# Editing a nanobody against a DUF1285 protein

The target is a DUF1285 domain-containing protein from Alphaproteobacteria.

Target sequence: MTDLLSLAADLSAARDDAPLPVERWNPERCGAMDLVIRADGTWVHEGRPIARSALVRLFSRVLRRDEGGFVLVTPAEKLEIEVEDAPFLAVDVDRTEAGYAFRTNVGDVVTAGPDHPLTVRPSEAAGTEVAYVLVRGGLEARLSRAVWFRLLEEEAQTEEDGTVFVESGGTRFVLGRTT

Starting nanobody, numbered sequentially like the target: QVQLQESGGGLVQAGGSLRLSCAASGNLSDYAIFGWYRQAPGKERELVASIFLLGLTAYADSVKGRFTISRDNAKNTVYLQMNSLKPEDTAVYYCAAILLYGDDDDDDDDLEFDYWGQGTQVTVSS

Co-folded model of the target and the binder:
Amino acid sequence: MTDLLSLAADLSAARDDAPLPVERWNPERCGAMDLVIRADGTWVHEGRPIARSALVRLFSRVLRRDEGGFVLVTPAEKLEIEVEDAPFLAVDVDRTEAGYAFRTNVGDVVTAGPDHPLTVRPSEAAGTEVAYVLVRGGLEARLSRAVWFRLLEEEAQTEEDGTVFVESGGTRFVLGRTT
Amino acid sequence: QVQLQESGGGLVQAGGSLRLSCAASGNLSDYAIFGWYRQAPGKERELVASIFLLGLTAYADSVKGRFTISRDNAKNTVYLQMNSLKPEDTAVYYCAAILLYGDDDDDDDDLEFDYWGQGTQVTVSS
């Protein structure tokens, strides 16, 4: 137990919520893992959900977006995985003085702004437009339906021309149009 | 059912080497973490080495530079190479594992080793 926490702490050695330096790791051992991160945020290994949230949070710290897709990577090994839409799911949003803080299913919290842009675009996996927030290192969180609905109904403003938007982190983010 | 079986223990002179093996049922890819624990008489069980699915390893300070944990996926076996053995390394050594799959608990902040072998005795004579 203590040693497991020590291992997790080593992976999270960067303080102040900074990401691990996964971009620096180029291990010689490469392979693939039968792991799918579903659009709903479920991690599925060899067709079986990984229900232990502590393991999902641990693995999420070593997730990296590479040119050809997503990997789990450490200084020792790199394993290719599959991501259906986005690697994270934003499951909550809070209004703060700095803007809108999104919390992911793996425990990240980011405030939408210039460093964490909020984007709406078509998703092949959903067959419709979906909202995303950039979390870290090219890794995005898809907004859950509940978070999206709350943002639209409780926070969004509409301009005279029908543009629907929110302001966060000193930046305006367009969510859609009424017409 | 998960089964872990240790082997390779024995009597060795100080300065010598032993390699412990832990044969695991199923595929090693089903396991998130393996650990080697030891327990000397009258002492509490302590973790001496661990290996994570992605190849990261960790060691107790007392064994760093002398012990090496490794795995062989083809043989479904995890190893502990013990070099420069000292009398204080005398203990029963246990293999332990955490599976990727577990209970459907919601927010489990702690990870505990789920499965344990029966142990193998290592005795280092002076």

Every structure and outcome here is computed, with nothing measured in a lab.

## Variant 1

How does Asp103Ile + Asp107Asn + Phe113Leu affect the binder's affinity?

Prediction: there is no discernible effect. Of these CDR3 residues, neither aspartate has a firm contact to lose. Phe113 rests on the target's Leu4 and the smaller leucine does not, so that contact looks dispensable. The starting design stays.

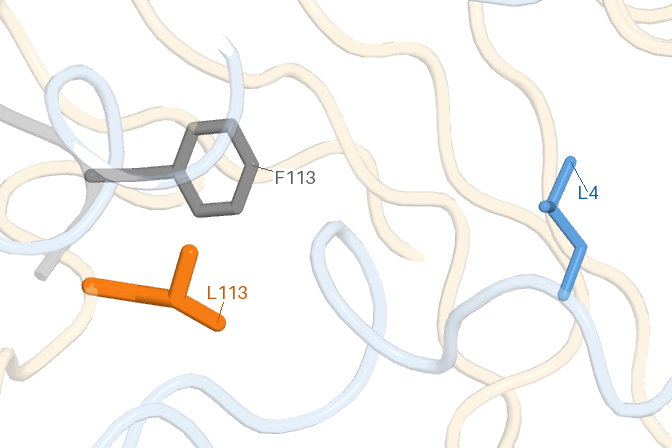
Phe113Leu near target Leu4, with the old side chain gray, the new one orange and target residues blue. Only one of the repeated predictions is pictured each time, with dashes for its possible hydrogen bonds; a bond that most other predictions lack is treated as absent in the text.

## Variant 2

Could Leu111Arg cost the binder some of its grip?

Prediction: no, the grip stays about as before. In CDR3, Leu111 lies against the target's helical Leu4, Ala54 and Leu55. Arginine finds no lasting partner, and the binder shifts. The contacts don't explain why this costs so little. The edit is not kept.

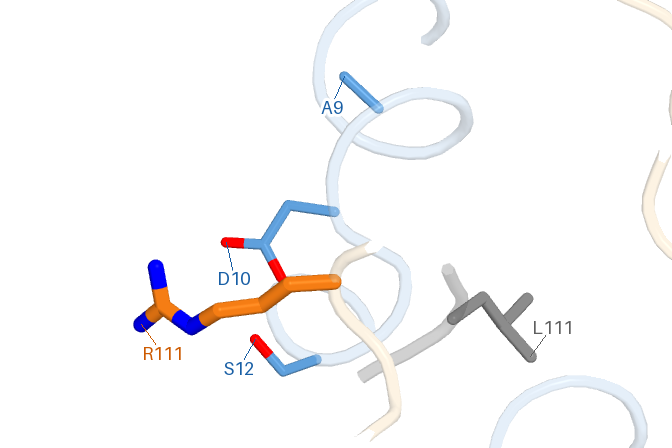
Leu111Arg near target Ala9, Asp10 and Ser12, with the old binder laid onto the new pose.

## Variant 3

What does Leu56Tyr + Gly102Ser mean for binding?

Prediction: binding is enhanced. In CDR2, Tyr56 keeps leucine's contacts with target Leu11 and Thr74 and also reaches Pro75. Ser102 in CDR3 only brushes the target, while binder Leu111 gains contact with target Arg52. Aromatic rings sit well against proline, which could explain the gain, though neither edit is tested alone. This becomes the best design so far.

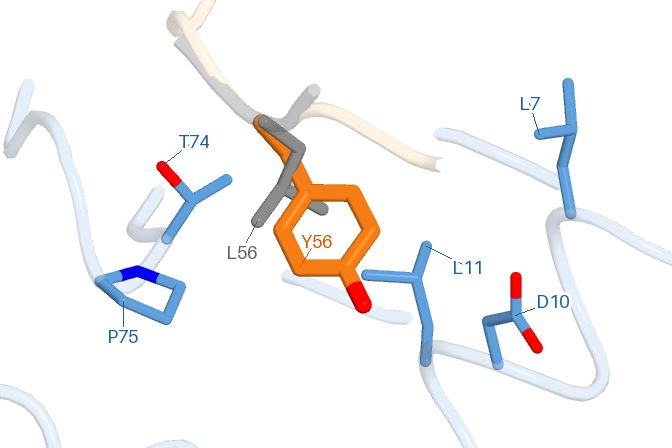
Leu56Tyr among target Leu7, Asp10, Leu11, Thr74 and Pro75.

## Variant 4

Does Ala58Pro + Leu100Arg + Asp105Met hurt binding?

Prediction: yes, binding suffers badly. Leu100 in CDR3 touches target His45 and Phe59. Arginine hydrogen-bonds to His45 and the backbone of Arg48, but gives up Phe59 and brings its positive charge near Arg48's. The binder's Tyr101 also loses contacts with His45. Pro58 settles against target Leu7, and Met105 holds nothing. Putting a charge in a hydrophobic site is the likeliest cause, and the variant is dropped.

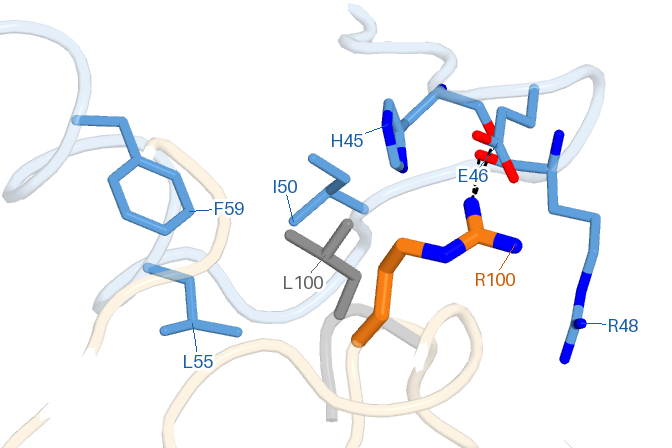
Leu100Arg among target His45, Glu46, Arg48, Ile50, Leu55 and Phe59.

## Variant 5

Is the binder improved by Asp108Glu?

Prediction: it appears not; little changes. Asp108 in CDR3 forms a salt bridge with target Arg57, which the longer glutamate fails to keep. The bridge seems to be worth little, as is common for solvent-exposed charge pairs. Asp108 stays.

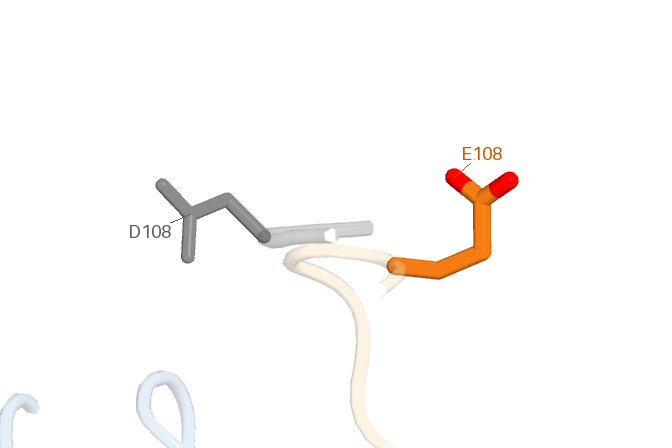
Asp108Glu, with the old binder laid onto the new pose and no target residue close enough to draw.

## Variant 6

What effect does Leu54Arg + Leu99Gly have on affinity?

Prediction: affinity falls sharply. Leu54 in CDR2 nestles among target Phe59, Leu72, Thr74 and Leu79, with a backbone hydrogen bond to Thr74. Arginine keeps only Leu79 and pairs with Glu77, and the binder moves. A salt bridge is probably poor payment for that snug fit. Leu99 only grazes the target, but glycine there may also loosen CDR3. Both edits are discarded.

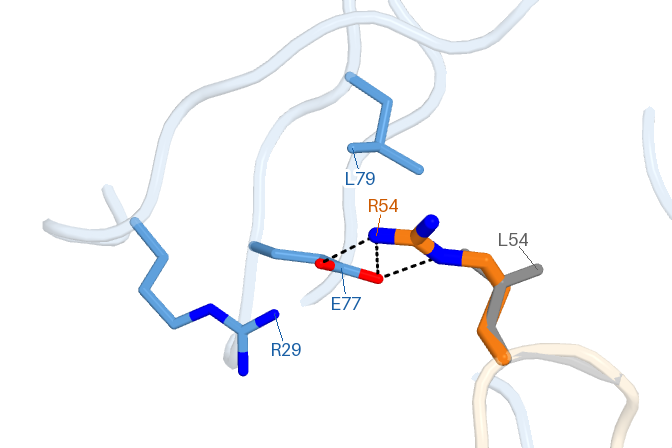
Leu54Arg near target Arg29, Glu77 and Leu79, with the old binder laid onto the new pose.

## Variant 7

Could Tyr101Trp loosen the binder's hold?

Prediction: no, the hold is much the same. Tyr101 in CDR3 hydrogen-bonds to target His45 and leans on both His45 and Arg48. Tryptophan keeps only Arg48, while a salt bridge appears between binder Arg71 and target Glu77. Either the bridge compensates or tyrosine's bonds matter little. The edit is set aside.

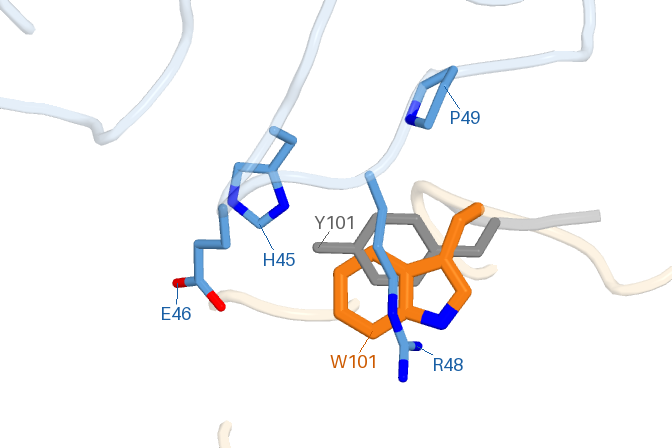
Tyr101Trp beside target His45, Glu46, Arg48 and Pro49.

## Variant 8

What is the consequence of Ser50Tyr + Gly55Phe + Glu112Ala for binding?

Prediction: binding is reduced. All three original residues make only glancing contact. In CDR2, the new Phe55 covers target Thr74, Glu77 and Leu79, but its neighbor Leu54 loses Leu72, Leu79 and the backbone bond to Thr74. The ring may be crowding out a better contact. Tyr50 and Ala112 add no firm contact, and none of the edits is kept.

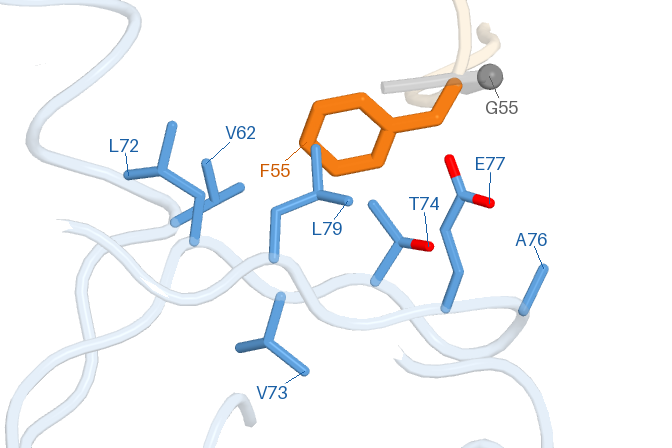
Gly55Phe near target Val62, Leu72, Thr74, Glu77 and Leu79.

## Variant 9

Does Phe52Glu harm binding to the target?

Prediction: yes, binding weakens. Phe52 in CDR2 sits against target Leu58. Glutamate keeps that contact and forms a salt bridge with target Arg15, but the binder shifts, and its Leu54 again loses Leu79 and the Thr74 bond. A charge seems ill suited to this oily helical surface. Phe52 stays.

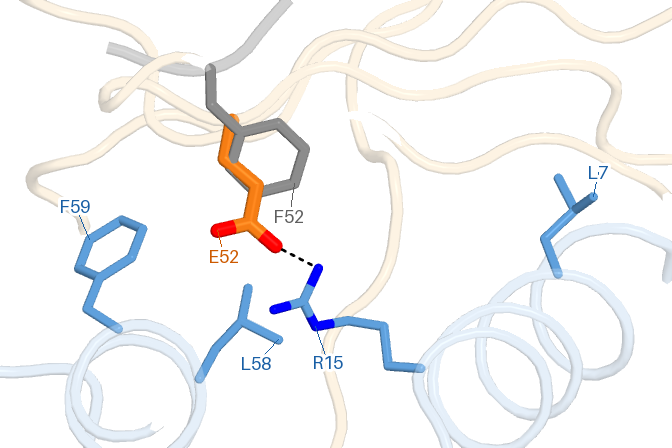
Phe52Glu among target Leu7, Arg15, Leu58 and Phe59.

## Variant 10

Does Ser50Ala + Tyr56Leu + Asp114His make a better binder?

Prediction: it appears not; binding worsens. Returning to Leu56 gives up target Pro75. In CDR3, His114 reduces a salt bridge with target Arg52 to a hydrogen bond, while Ala50 only skims target Leu4. Either loss could be responsible, and new contacts from binder Leu47 and Ala58 evidently don't make up the difference. The variant is dropped.

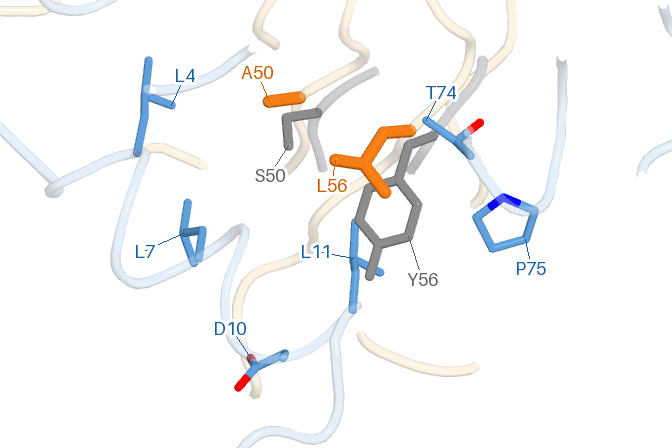
Tyr56Leu and Ser50Ala near target Leu4, Leu7, Asp10, Leu11, Thr74 and Pro75.

## Variant 11

How does Asp114Glu affect affinity?

Prediction: there is no clear effect. Glutamate preserves the salt bridge with target Arg52, although binder Leu111 loses touch with that arginine. Either acid seems to serve here. The best design so far keeps Asp114.

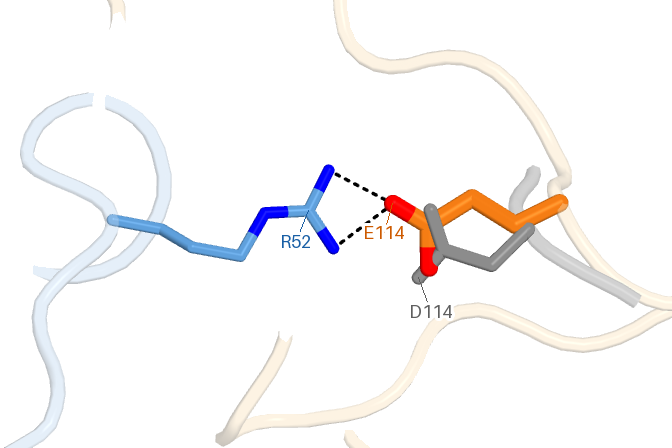
Asp114Glu beside target Arg52.

## Variant 12

Could Leu53Phe + Leu111Val + Asp114Glu cost the binder some grip?

Prediction: yes, the grip loosens. In CDR2, Phe53 adds target Phe59 to leucine's contact with Met33, but the binder's adjacent Leu54 loses Leu79 and the Thr74 bond. The shorter Val111 lets go of target Leu4 and Arg52. Since Asp114Glu is neutral alone and position 111 tolerates arginine, crowding by Phe53 is the leading suspect. Nothing carries forward.

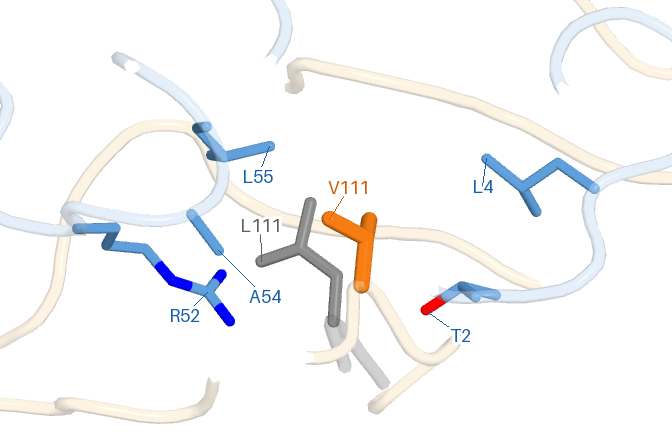
Leu111Val near target Thr2, Leu4, Arg52, Ala54 and Leu55.

## Variant 13

What does Ile33Ser + Leu100Phe mean for binding?

Prediction: binding is reduced. Phe100 keeps target His45 and Phe59 and adds Met33, Ile50 and Leu55. In CDR1, Ile33 lightly touches target Leu4 and Leu58, and serine only grazes Leu4. Elsewhere, binder Tyr56 slips off Thr74 and Tyr101 no longer leans on His45. These contacts don't settle which edit is responsible, and the pair is not kept.

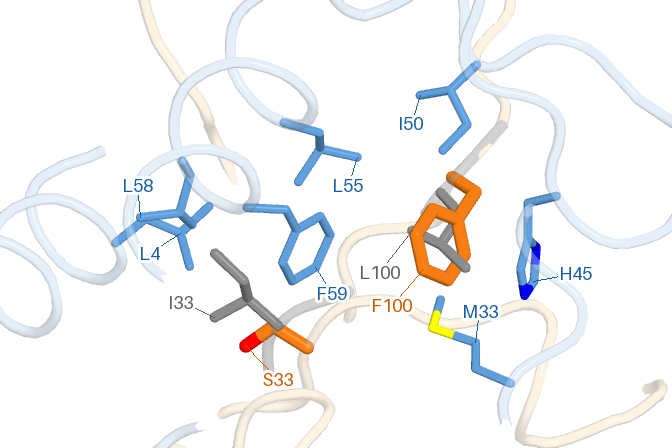
Leu100Phe and Ile33Ser near target Leu4, Met33, His45, Ile50, Leu55, Leu58 and Phe59.

## Variant 14

Does Leu100Phe on its own hurt binding?

Prediction: no, it helps. The ring again spans target Met33, His45, Ile50, Leu55 and Phe59, apparently filling a hydrophobic pocket that leucine only partly occupies. Binder Ser29 also gains a hydrogen bond to target Glu46. This points to Ile33Ser as the cost in the previous variant, perhaps because isoleucine supports the surrounding loops. Phe100 joins the best design so far.

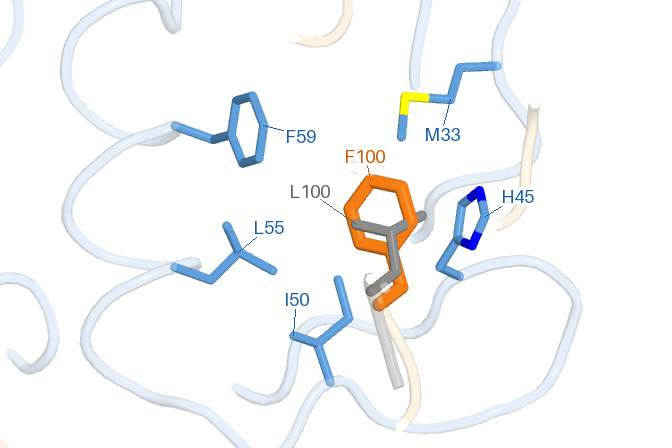
Leu100Phe among target Met33, His45, Ile50, Leu55 and Phe59.

## Variant 15

Is the binder improved by Leu54Pro + Tyr101Ser + Asp104Gln?

Prediction: it appears so. Pro54 trades target Phe59 for Val73 while keeping Leu72, Thr74, Glu77, Leu79 and the backbone bond to Thr74. Its rigid ring may steady CDR2 against these strands.

Ser101 gives up tyrosine's hold on target His45, and Gln104 only brushes target Arg52. That arginine gains a hydrogen bond from binder Ser102 and a salt bridge from Asp106. The credit can't be divided, and all three edits enter the best design so far.

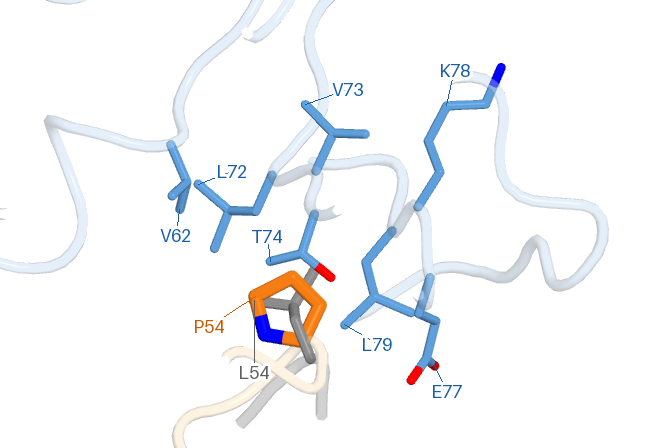
Leu54Pro among target Val62, Leu72, Val73, Thr74, Glu77 and Leu79.

## Variant 16

What effect does Ser29Asn have on affinity?

Prediction: none is discernible. Ser29 in CDR1 makes a backbone-mediated hydrogen bond with target His45, which asparagine merely grazes. The bond appears to contribute little. Ser29 stays.

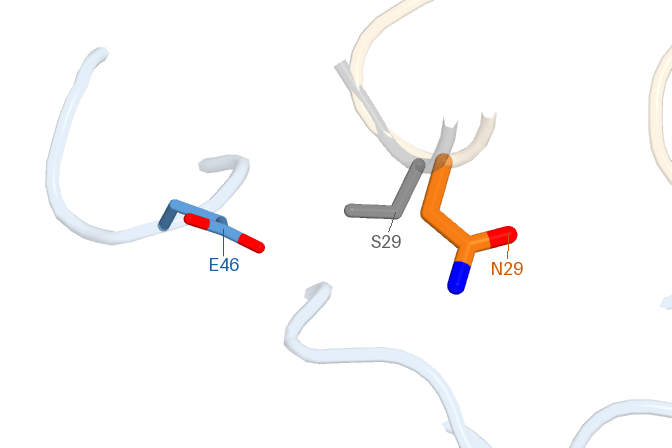
Ser29Asn near target Glu46.

## Variant 17

Could Ile33Met + Tyr59Trp weaken the binder's grip?

Prediction: yes, the grip loosens. Binder Ile33 now rests on target Leu4 and Leu55, whereas methionine only skims Leu58. Trp59 in CDR2 finds no steady partner. The pose shifts, pulling binder Phe52 off target Leu4 and Ala8. Isoleucine's compact, branched shape may help seat the binder, though tryptophan could share the blame. Neither edit is kept.

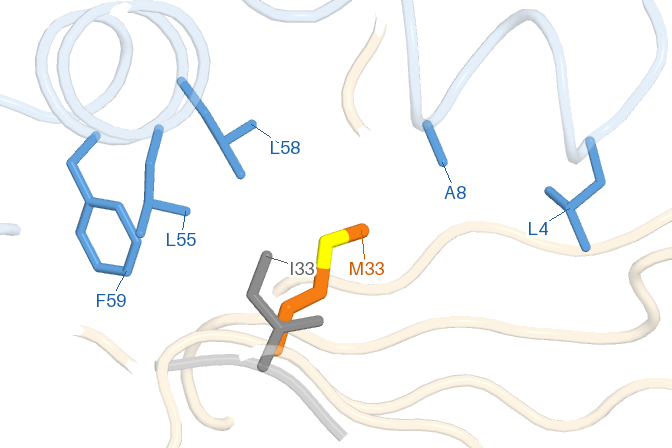
Ile33Met near target Leu4, Ala8, Leu55, Leu58 and Phe59.

## What this target wants

The best design overall is variant 15, which carries Leu54Pro + Leu56Tyr + Leu100Phe + Tyr101Ser + Gly102Ser + Asp104Gln. It is predicted to bind far better than the start, with a confidently modelled interface.

Final sequence: QVQLQESGGGLVQAGGSLRLSCAASGNLSDYAIFGWYRQAPGKERELVASIFLPGYTAYADSVKGRFTISRDNAKNTVYLQMNSLKPEDTAVYYCAAILFSSDQDDDDDDLEFDYWGQGTQVTVSS

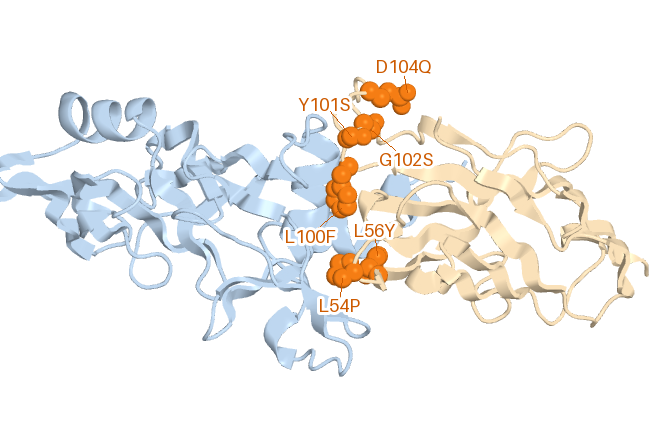
The final complex, with the target pale blue, the binder pale orange and side chains that differ from the start as orange spheres.

The predictions favor a largely hydrophobic interface. The clearest lesson is phenylalanine at binder position 100, against target Met33, His45, Ile50 and Phe59. Binder Phe52 and Ile33 cover the helical surface around target Leu4, Leu55 and Leu58. Position 54 suits a compact nonpolar residue, proline or leucine, that fits against target Leu72 and Leu79 and preserves the backbone bond to Thr74. Tyrosine at 56 may help, though it arrives with another edit and loses its Pro75 contact by the end.

The main polar partner is target Arg52, met by binder Ser102, Asp106 and an acid at 114. Binder positions 29, 101, 108, 111 and 113 look more forgiving.

The predictions argue against charges at binder positions 52, 54 and 100, even when they make new polar bonds. They also suggest keeping Ile33 and avoiding bulky rings at 53 and 55, which appear to dislodge residue 54 from the target's strands.